The small ferredoxin-like subunit of a Pirellulaceae nitrite reductase (NADH), also annotated as a 3-phenylpropionate/trans-cinnamate dioxygenase ferredoxin subunit, poses a problem of mixed chemistry. Its site, built largely from loops, sets methionines and a proline among aspartates and exposed backbone. A partner has to cover the greasy parts while compensating any polar group it takes away from water. Every structure and every effect on binding described here is a computed prediction, not a measurement.

The target sequence: MSEYENVGKVTEFEDNVGRAFSIKDRMVAVFRKGDQWYAIDDMCPHMGASLAEGYVEGNSVSCPWHAWRFCIVDGTWEDNPRTKVDCFDVKVENDEVWVRAKPTSDSTSEA

The starting binder, a 63-residue minibinder: QSLREEFERFLDRLFDEMRRELRERVRREGFNMSEADVDRYIEYQREKYRDAYFDEFLEERRR

The binder is two helices joined by a loop. Its first helix lies against the target's Met47 and Gly48, its loop against Ser22 and Met27, and its second helix along Met43, Pro45 and Asp86. Each mutant is made from the incumbent, the best design so far, and judged against it.

The first mutant, Asn32→Gln + Ile42→Tyr, is predicted to be harmless. The binder's loop residue 32 keeps its backbone hydrogen bond to the target's Ser22, a bond that asks little of the side chain. On the second helix, tyrosine rests against the target's Met43 as isoleucine did. With no clear gain, the starting design stays.

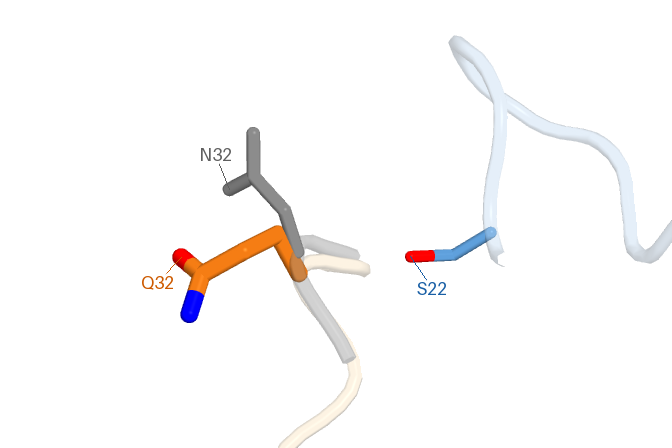
Asn32→Gln beside the target's Ser22, with the old side chain gray, the new one orange and target residues blue. The close-ups each come from a single predicted structure, whose polar contacts are dashed; only those that persist from model to model count as bonds in the text.

Tyr41→Ile + Tyr44→Asp, both on the second helix, is predicted to be harmful. The binder's Tyr41 lies among the target's Arg26, Met27, Asp41 and Met43, hydrogen bonding to Asp41 and the Met27 backbone. Isoleucine, shorter and without a hydroxyl, touches only Asp25. The binder's Tyr44 hydrogen bonds to the target's Asp86, whereas aspartate, itself negative, finds no steady partner. Either loss could account for the decline.

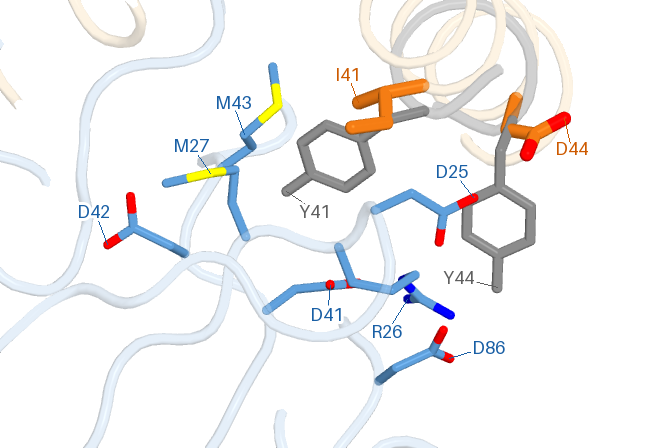
Tyr41→Ile + Tyr44→Asp with the target's Asp25, Met27, Asp41, Met43 and Asp86.

The mutant Glu21→Asp + Phe31→Tyr + Glu56→Lys is predicted to be harmless, and the incumbent stands. Either acid at binder position 21 only grazes the target's Trp65. In the loop, tyrosine keeps phenylalanine's contact with the target's Ser22 and Met27 but gives up Ala20 and Phe21. Lys56 still leans on the target's His46 without glutamate's hydrogen bond, which suggests that this bond is dispensable.

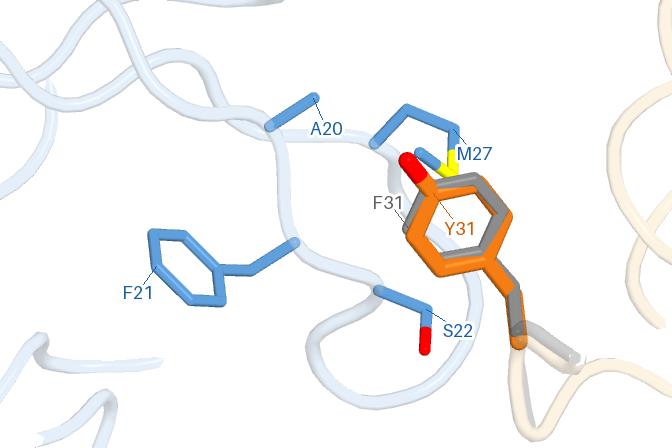
Phe31→Tyr against the target's Ala20, Phe21, Ser22 and Met27.

Met33→Glu + Ile42→Met + Tyr49→Val is predicted to be very harmful. The mutant cannot be placed on the target with confidence, so only the old contacts can be read. The binder's Met33 lies over the target's Ser22, Asp25 and Met27, where glutamate would bring one acid close to another. Valine would probably cover less of the target's Pro45, Thr83 and Val85 than Tyr49 does, while residue 42 sits on the target's Met43. No single swap can be blamed.

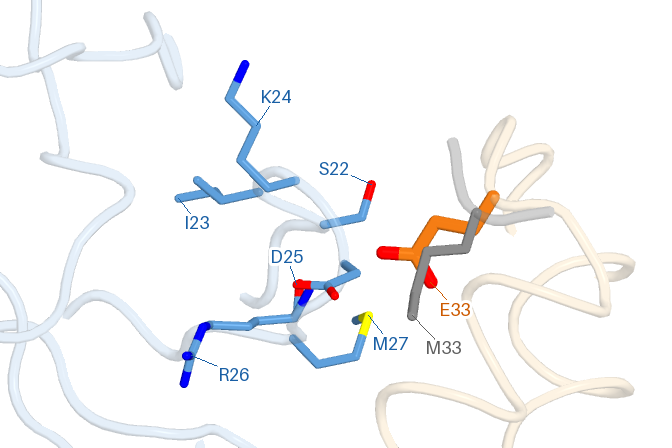
Met33→Glu, laid onto the earlier design's pose, near the target's Ser22, Asp25 and Met27.

For Arg25→Lys + Ile42→Leu + Gln45→Val, the predicted effect is harmful. On the first helix, lysine preserves arginine's salt bridge to the target's Asp42 and its hydrogen bond to Ser50. Leu42 and Val45 both still touch the target's Met43, though valine cannot repeat glutamine's hydrogen bond to Asp41. So much survives that the contacts offer no firm explanation.

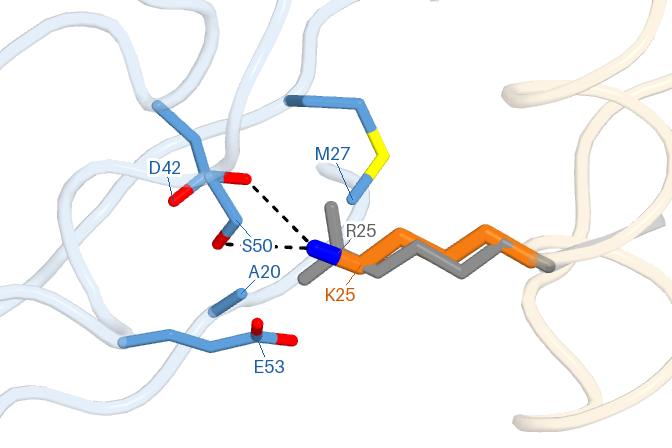
Arg25→Lys facing the target's Asp42 and Ser50.

Ile42→Met + Tyr49→His is predicted to be helpful, and this mutant becomes the incumbent. Flexible methionine takes over isoleucine's contact with the target's Met43. The smaller histidine ring keeps the target's Pro45 and Val85 but releases Thr83. Elsewhere the binder's Asp55 gains a salt bridge to the target's Arg82, while its Glu56 draws away from His46. A better fit of the second helix is a plausible reading, with the credit shared between the swaps.

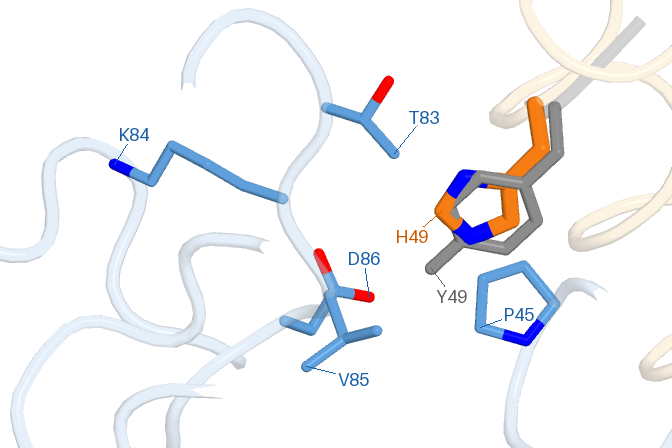
Tyr49→His near the target's Pro45, Thr83 and Val85.

Met18→Ser + Phe31→Gln + Met33→Leu is predicted to be strongly harmful. The binder's Met18 reaches from the first helix to the target's Met43, Met47 and Gly48, which serine scarcely touches. Gln31 makes hydrogen bonds to the target's Ser22 but abandons Ala20, Phe21 and Met27. Leu33 keeps methionine's contacts. The likely lesson is that new hydrogen bonds do not repay this much lost nonpolar cover.

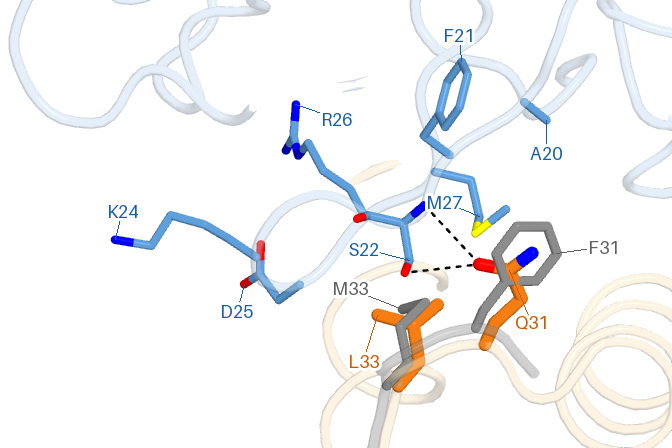
Met33→Leu + Phe31→Gln over the target's Ala20, Phe21, Ser22, Asp25 and Met27.

The combination Glu24→Gln + His49→Phe + Tyr53→Trp is predicted to be harmful. Binder residue 24 has no lasting contact in either form. Phe49 spreads beyond histidine's footprint onto the target's Thr83 and Lys84. Trp53 adds the target's His46 but forfeits tyrosine's hydrogen bond to the Pro45 backbone. Larger rings touch more surface here, yet that apparently fails to offset the polar groups they replace.

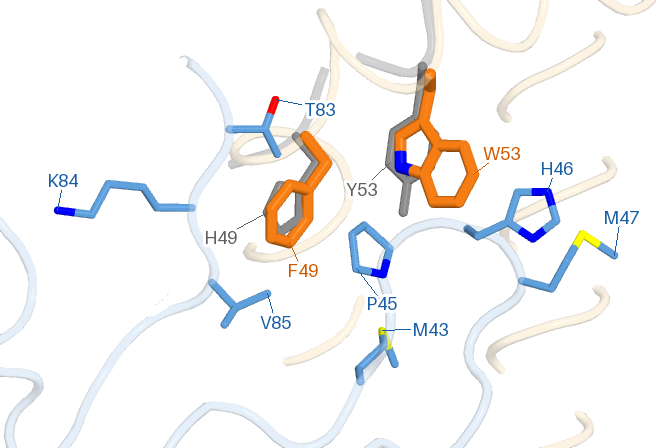
His49→Phe + Tyr53→Trp around the target's Pro45, His46, Thr83, Lys84 and Val85.

With Leu14→Met + Tyr44→Trp + His49→Phe, the change is predicted to be harmful. Met14 meets the target's Met47 just as leucine did. Trp44 lies against the target's Arg26 and Asp86 but lacks tyrosine's hydrogen bond to the latter, and the binder's Gln45 loses its bond to Asp41. Phe49 again extends to the target's Thr83 and Lys84. Its presence in two poorer mutants casts suspicion on it without isolating it.

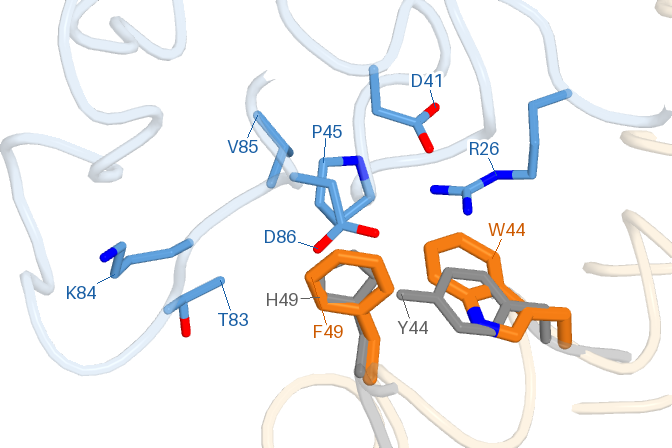
His49→Phe + Tyr44→Trp with the target's Arg26, Pro45, Thr83, Lys84 and Asp86.

Glu21→Arg + Glu35→Asp + Glu56→Met is predicted to be helpful, and all three swaps pass into a new incumbent. Arg21 settles against the target's Trp65, which glutamate only brushed; arginine's long chain and flat cationic tip suit an aromatic face. Met56 turns a faint contact with the target's His46 into packing against both His46 and Trp68. Binder residue 35 stays clear of the target, while His49 gains a hydrogen bond to the target's Thr83. Better cover of the aromatic side chains probably drives the gain.

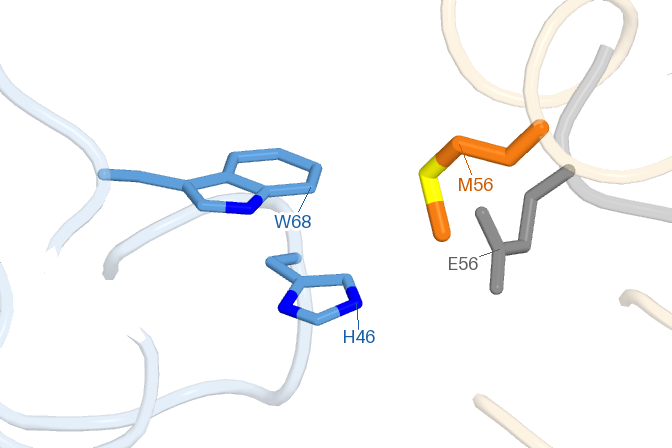
Glu56→Met beside the target's His46 and Trp68.

The pair Asp37→Ser + Tyr53→Phe is predicted to be harmful. Ser37 stays against the target's Asp25 and adds a hydrogen bond, seemingly a sensible replacement for an acid beside an acid. Phe53 still rests on the target's Pro45 but has no hydroxyl for its backbone, and the binder's His49 parts from Thr83. The missing hydroxyl is the more natural suspect, though the serine is not cleared.

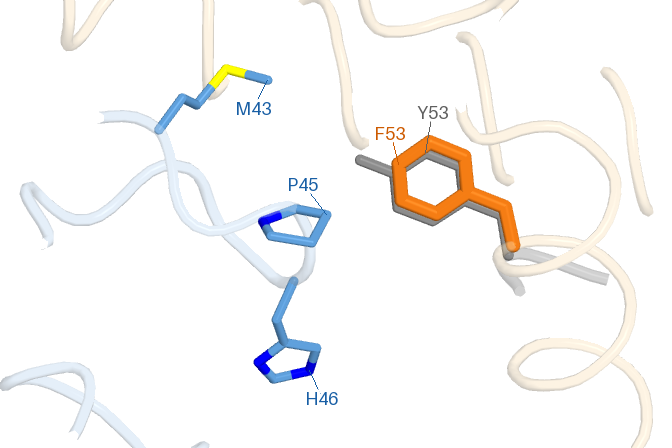
Tyr53→Phe near the target's Met43, Pro45 and His46.

Arg25→Thr + Asp37→His + Arg40→Lys is predicted to be severely harmful. Threonine is uncharged and too short to replace the binder's Arg25 at the target's Asp42 and Ser50. Neither His37 nor Lys40 holds on to the target's Asp25, so Arg40's salt bridge goes too. The whole binder shifts, lifting its Leu14 off the target's Met47 and its Leu22 off Met27. The salt bridges may therefore help to position the nonpolar contacts.

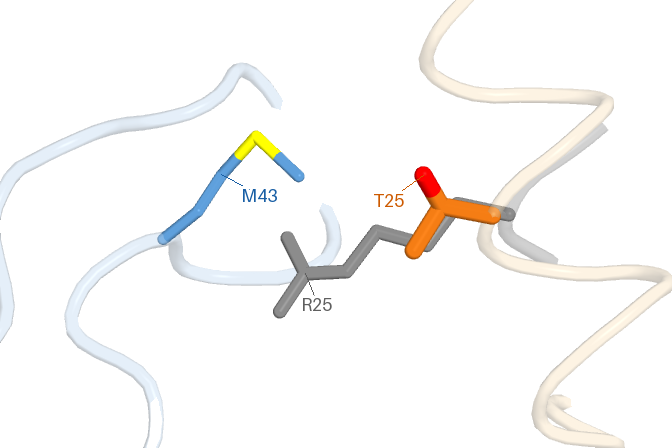
Arg25→Thr near the target's Met43, with the old binder laid onto the new pose.

The predicted effect of Phe31→Val + His49→Tyr + Asp51→Tyr is harmful. Valine only skims the target's Ser22 and Met27, leaving much of phenylalanine's patch uncovered. Tyr49 packs on the same residues as histidine but makes no hydrogen bond to the target's Thr83. Tyr51 gives up aspartate's salt bridge to the target's Arg82. Each swap removes something, so the cost may be spread among them.

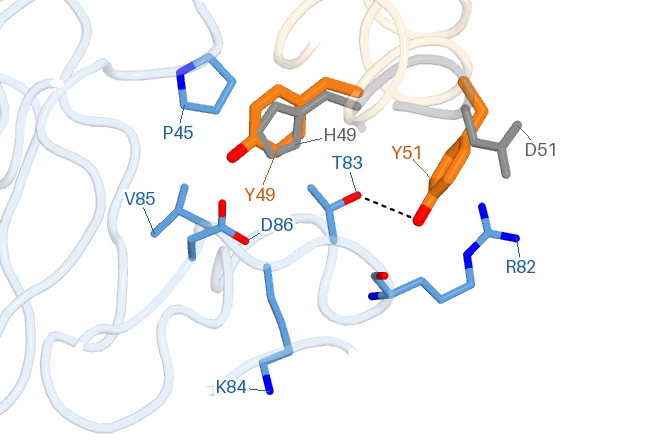
His49→Tyr + Asp51→Tyr with the target's Pro45, Arg82, Thr83 and Val85.

Arg21→Asp + Met42→Val + Tyr53→Gln is predicted to be very harmful. Asp21 loses the target's Trp65, and Val42 hardly reaches the target's Met43. Gln53 keeps the hydrogen bond to the target's Pro45 backbone but no longer packs against the proline. Together with the phenylalanine mutant, this hints that position 53 is best served by both ring and hydroxyl, although shortening the other two side chains could cost as much.

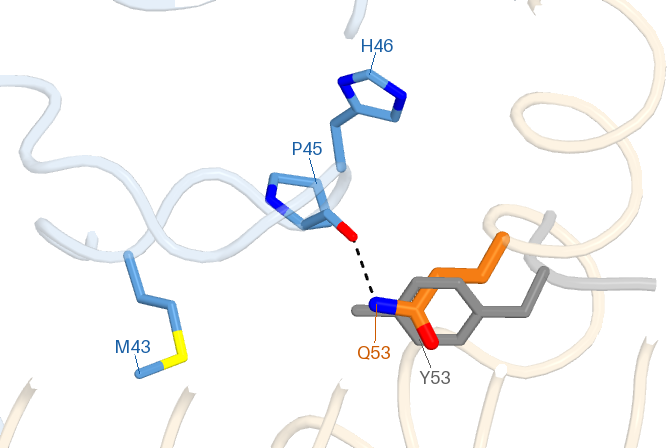
Tyr53→Gln near the target's Met43, Pro45 and His46.

The mutant Gln45→Asn + His49→Arg + Tyr53→Leu is predicted to be strongly harmful. Asn45 stays on the target's Met43 but drops the hydrogen bond to Asp41. Arg49 retains the target's Val85 while losing Pro45 and Thr83, and Leu53 touches Pro45 without bonding to its backbone. Proline tends to pair well with aromatic rings, and removing both of those beside it may be the main cost.

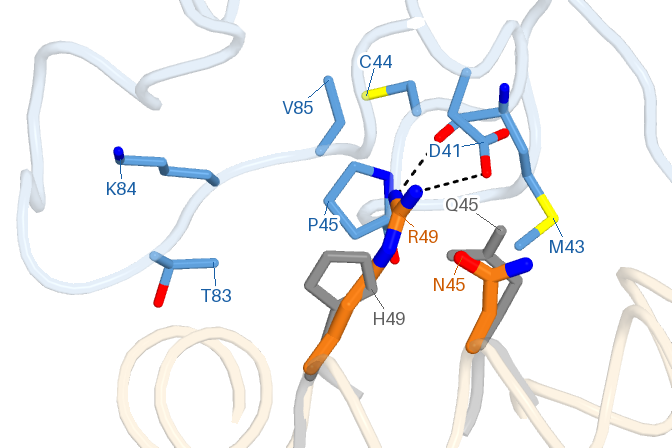
His49→Arg + Gln45→Asn with the target's Asp41, Met43, Pro45, Thr83 and Val85.

Asp12→Asn + Gln45→Asn + Ala52→Leu is predicted to be helpful, and it replaces the incumbent. Binder residue 12 has no steady contact before or after. Asn45 again keeps the target's Met43 and loses Asp41, so that hydrogen bond is evidently not essential. Ala52 touches the target's Trp77 and Thr83, whereas leucine reaches Pro45 and Trp68, and the binder's His49 lets go of Thr83 and Val85. Nonpolar bulk between proline and tryptophan is the likeliest source of the gain, though it is not tested alone.

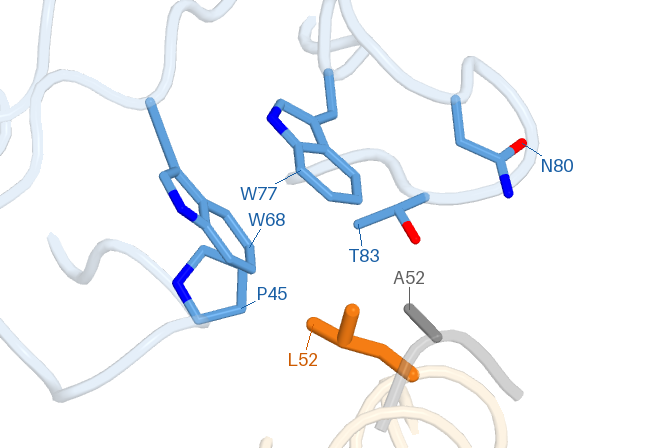
Ala52→Leu among the target's Pro45, Trp68, Trp77 and Thr83.

This mutant is the best design overall. It carries Asn12, Arg21, Asp35, Met42, Asn45, His49, Leu52 and Met56, and is predicted to bind far better than the start, with a confidently modelled interface.

The final sequence: QSLREEFERFLNRLFDEMRRRLRERVRREGFNMSDADVDRYMEYNREKHRDLYFDMFLEERRR

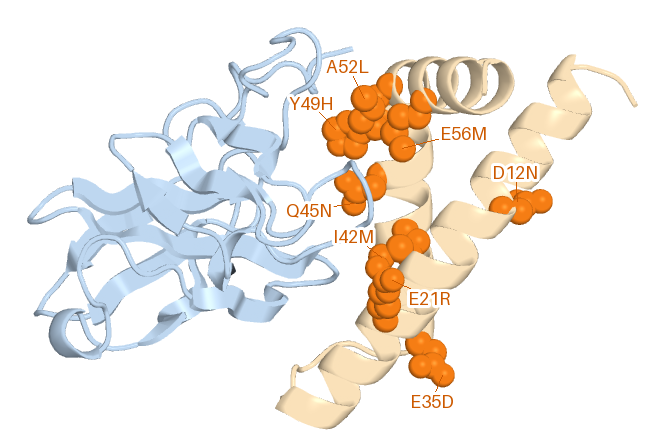
The final complex, with the target pale blue, the binder pale orange and side chains that differ from the start as orange spheres.

The predictions favor nonpolar cover framed by polar anchors, though every inference rests on swaps made in groups. The cover comes from the binder's Leu14, Met18 and Met42 on the target's Met43 and Met47, and from a ring at 31 with methionine at 33 over the target's Ser22 and Met27. Around the target's Pro45, His46 and Trp68, they favor compact histidine at binder position 49, leucine at 52 and methionine at 56, with arginine at 21 against the target's Trp65.

The favored anchors are arginines at binder positions 25 and 40, facing the target's Asp42 and Asp25, and tyrosines at 41, 44 and 53, which both pack and hydrogen bond at the target's Asp41, Asp86 and Pro45 respectively. The predictions argue against shortening the nonpolar side chains, replacing those tyrosines, enlarging the ring at 49, or placing acids at binder positions 33 and 44, beside the target's aspartates.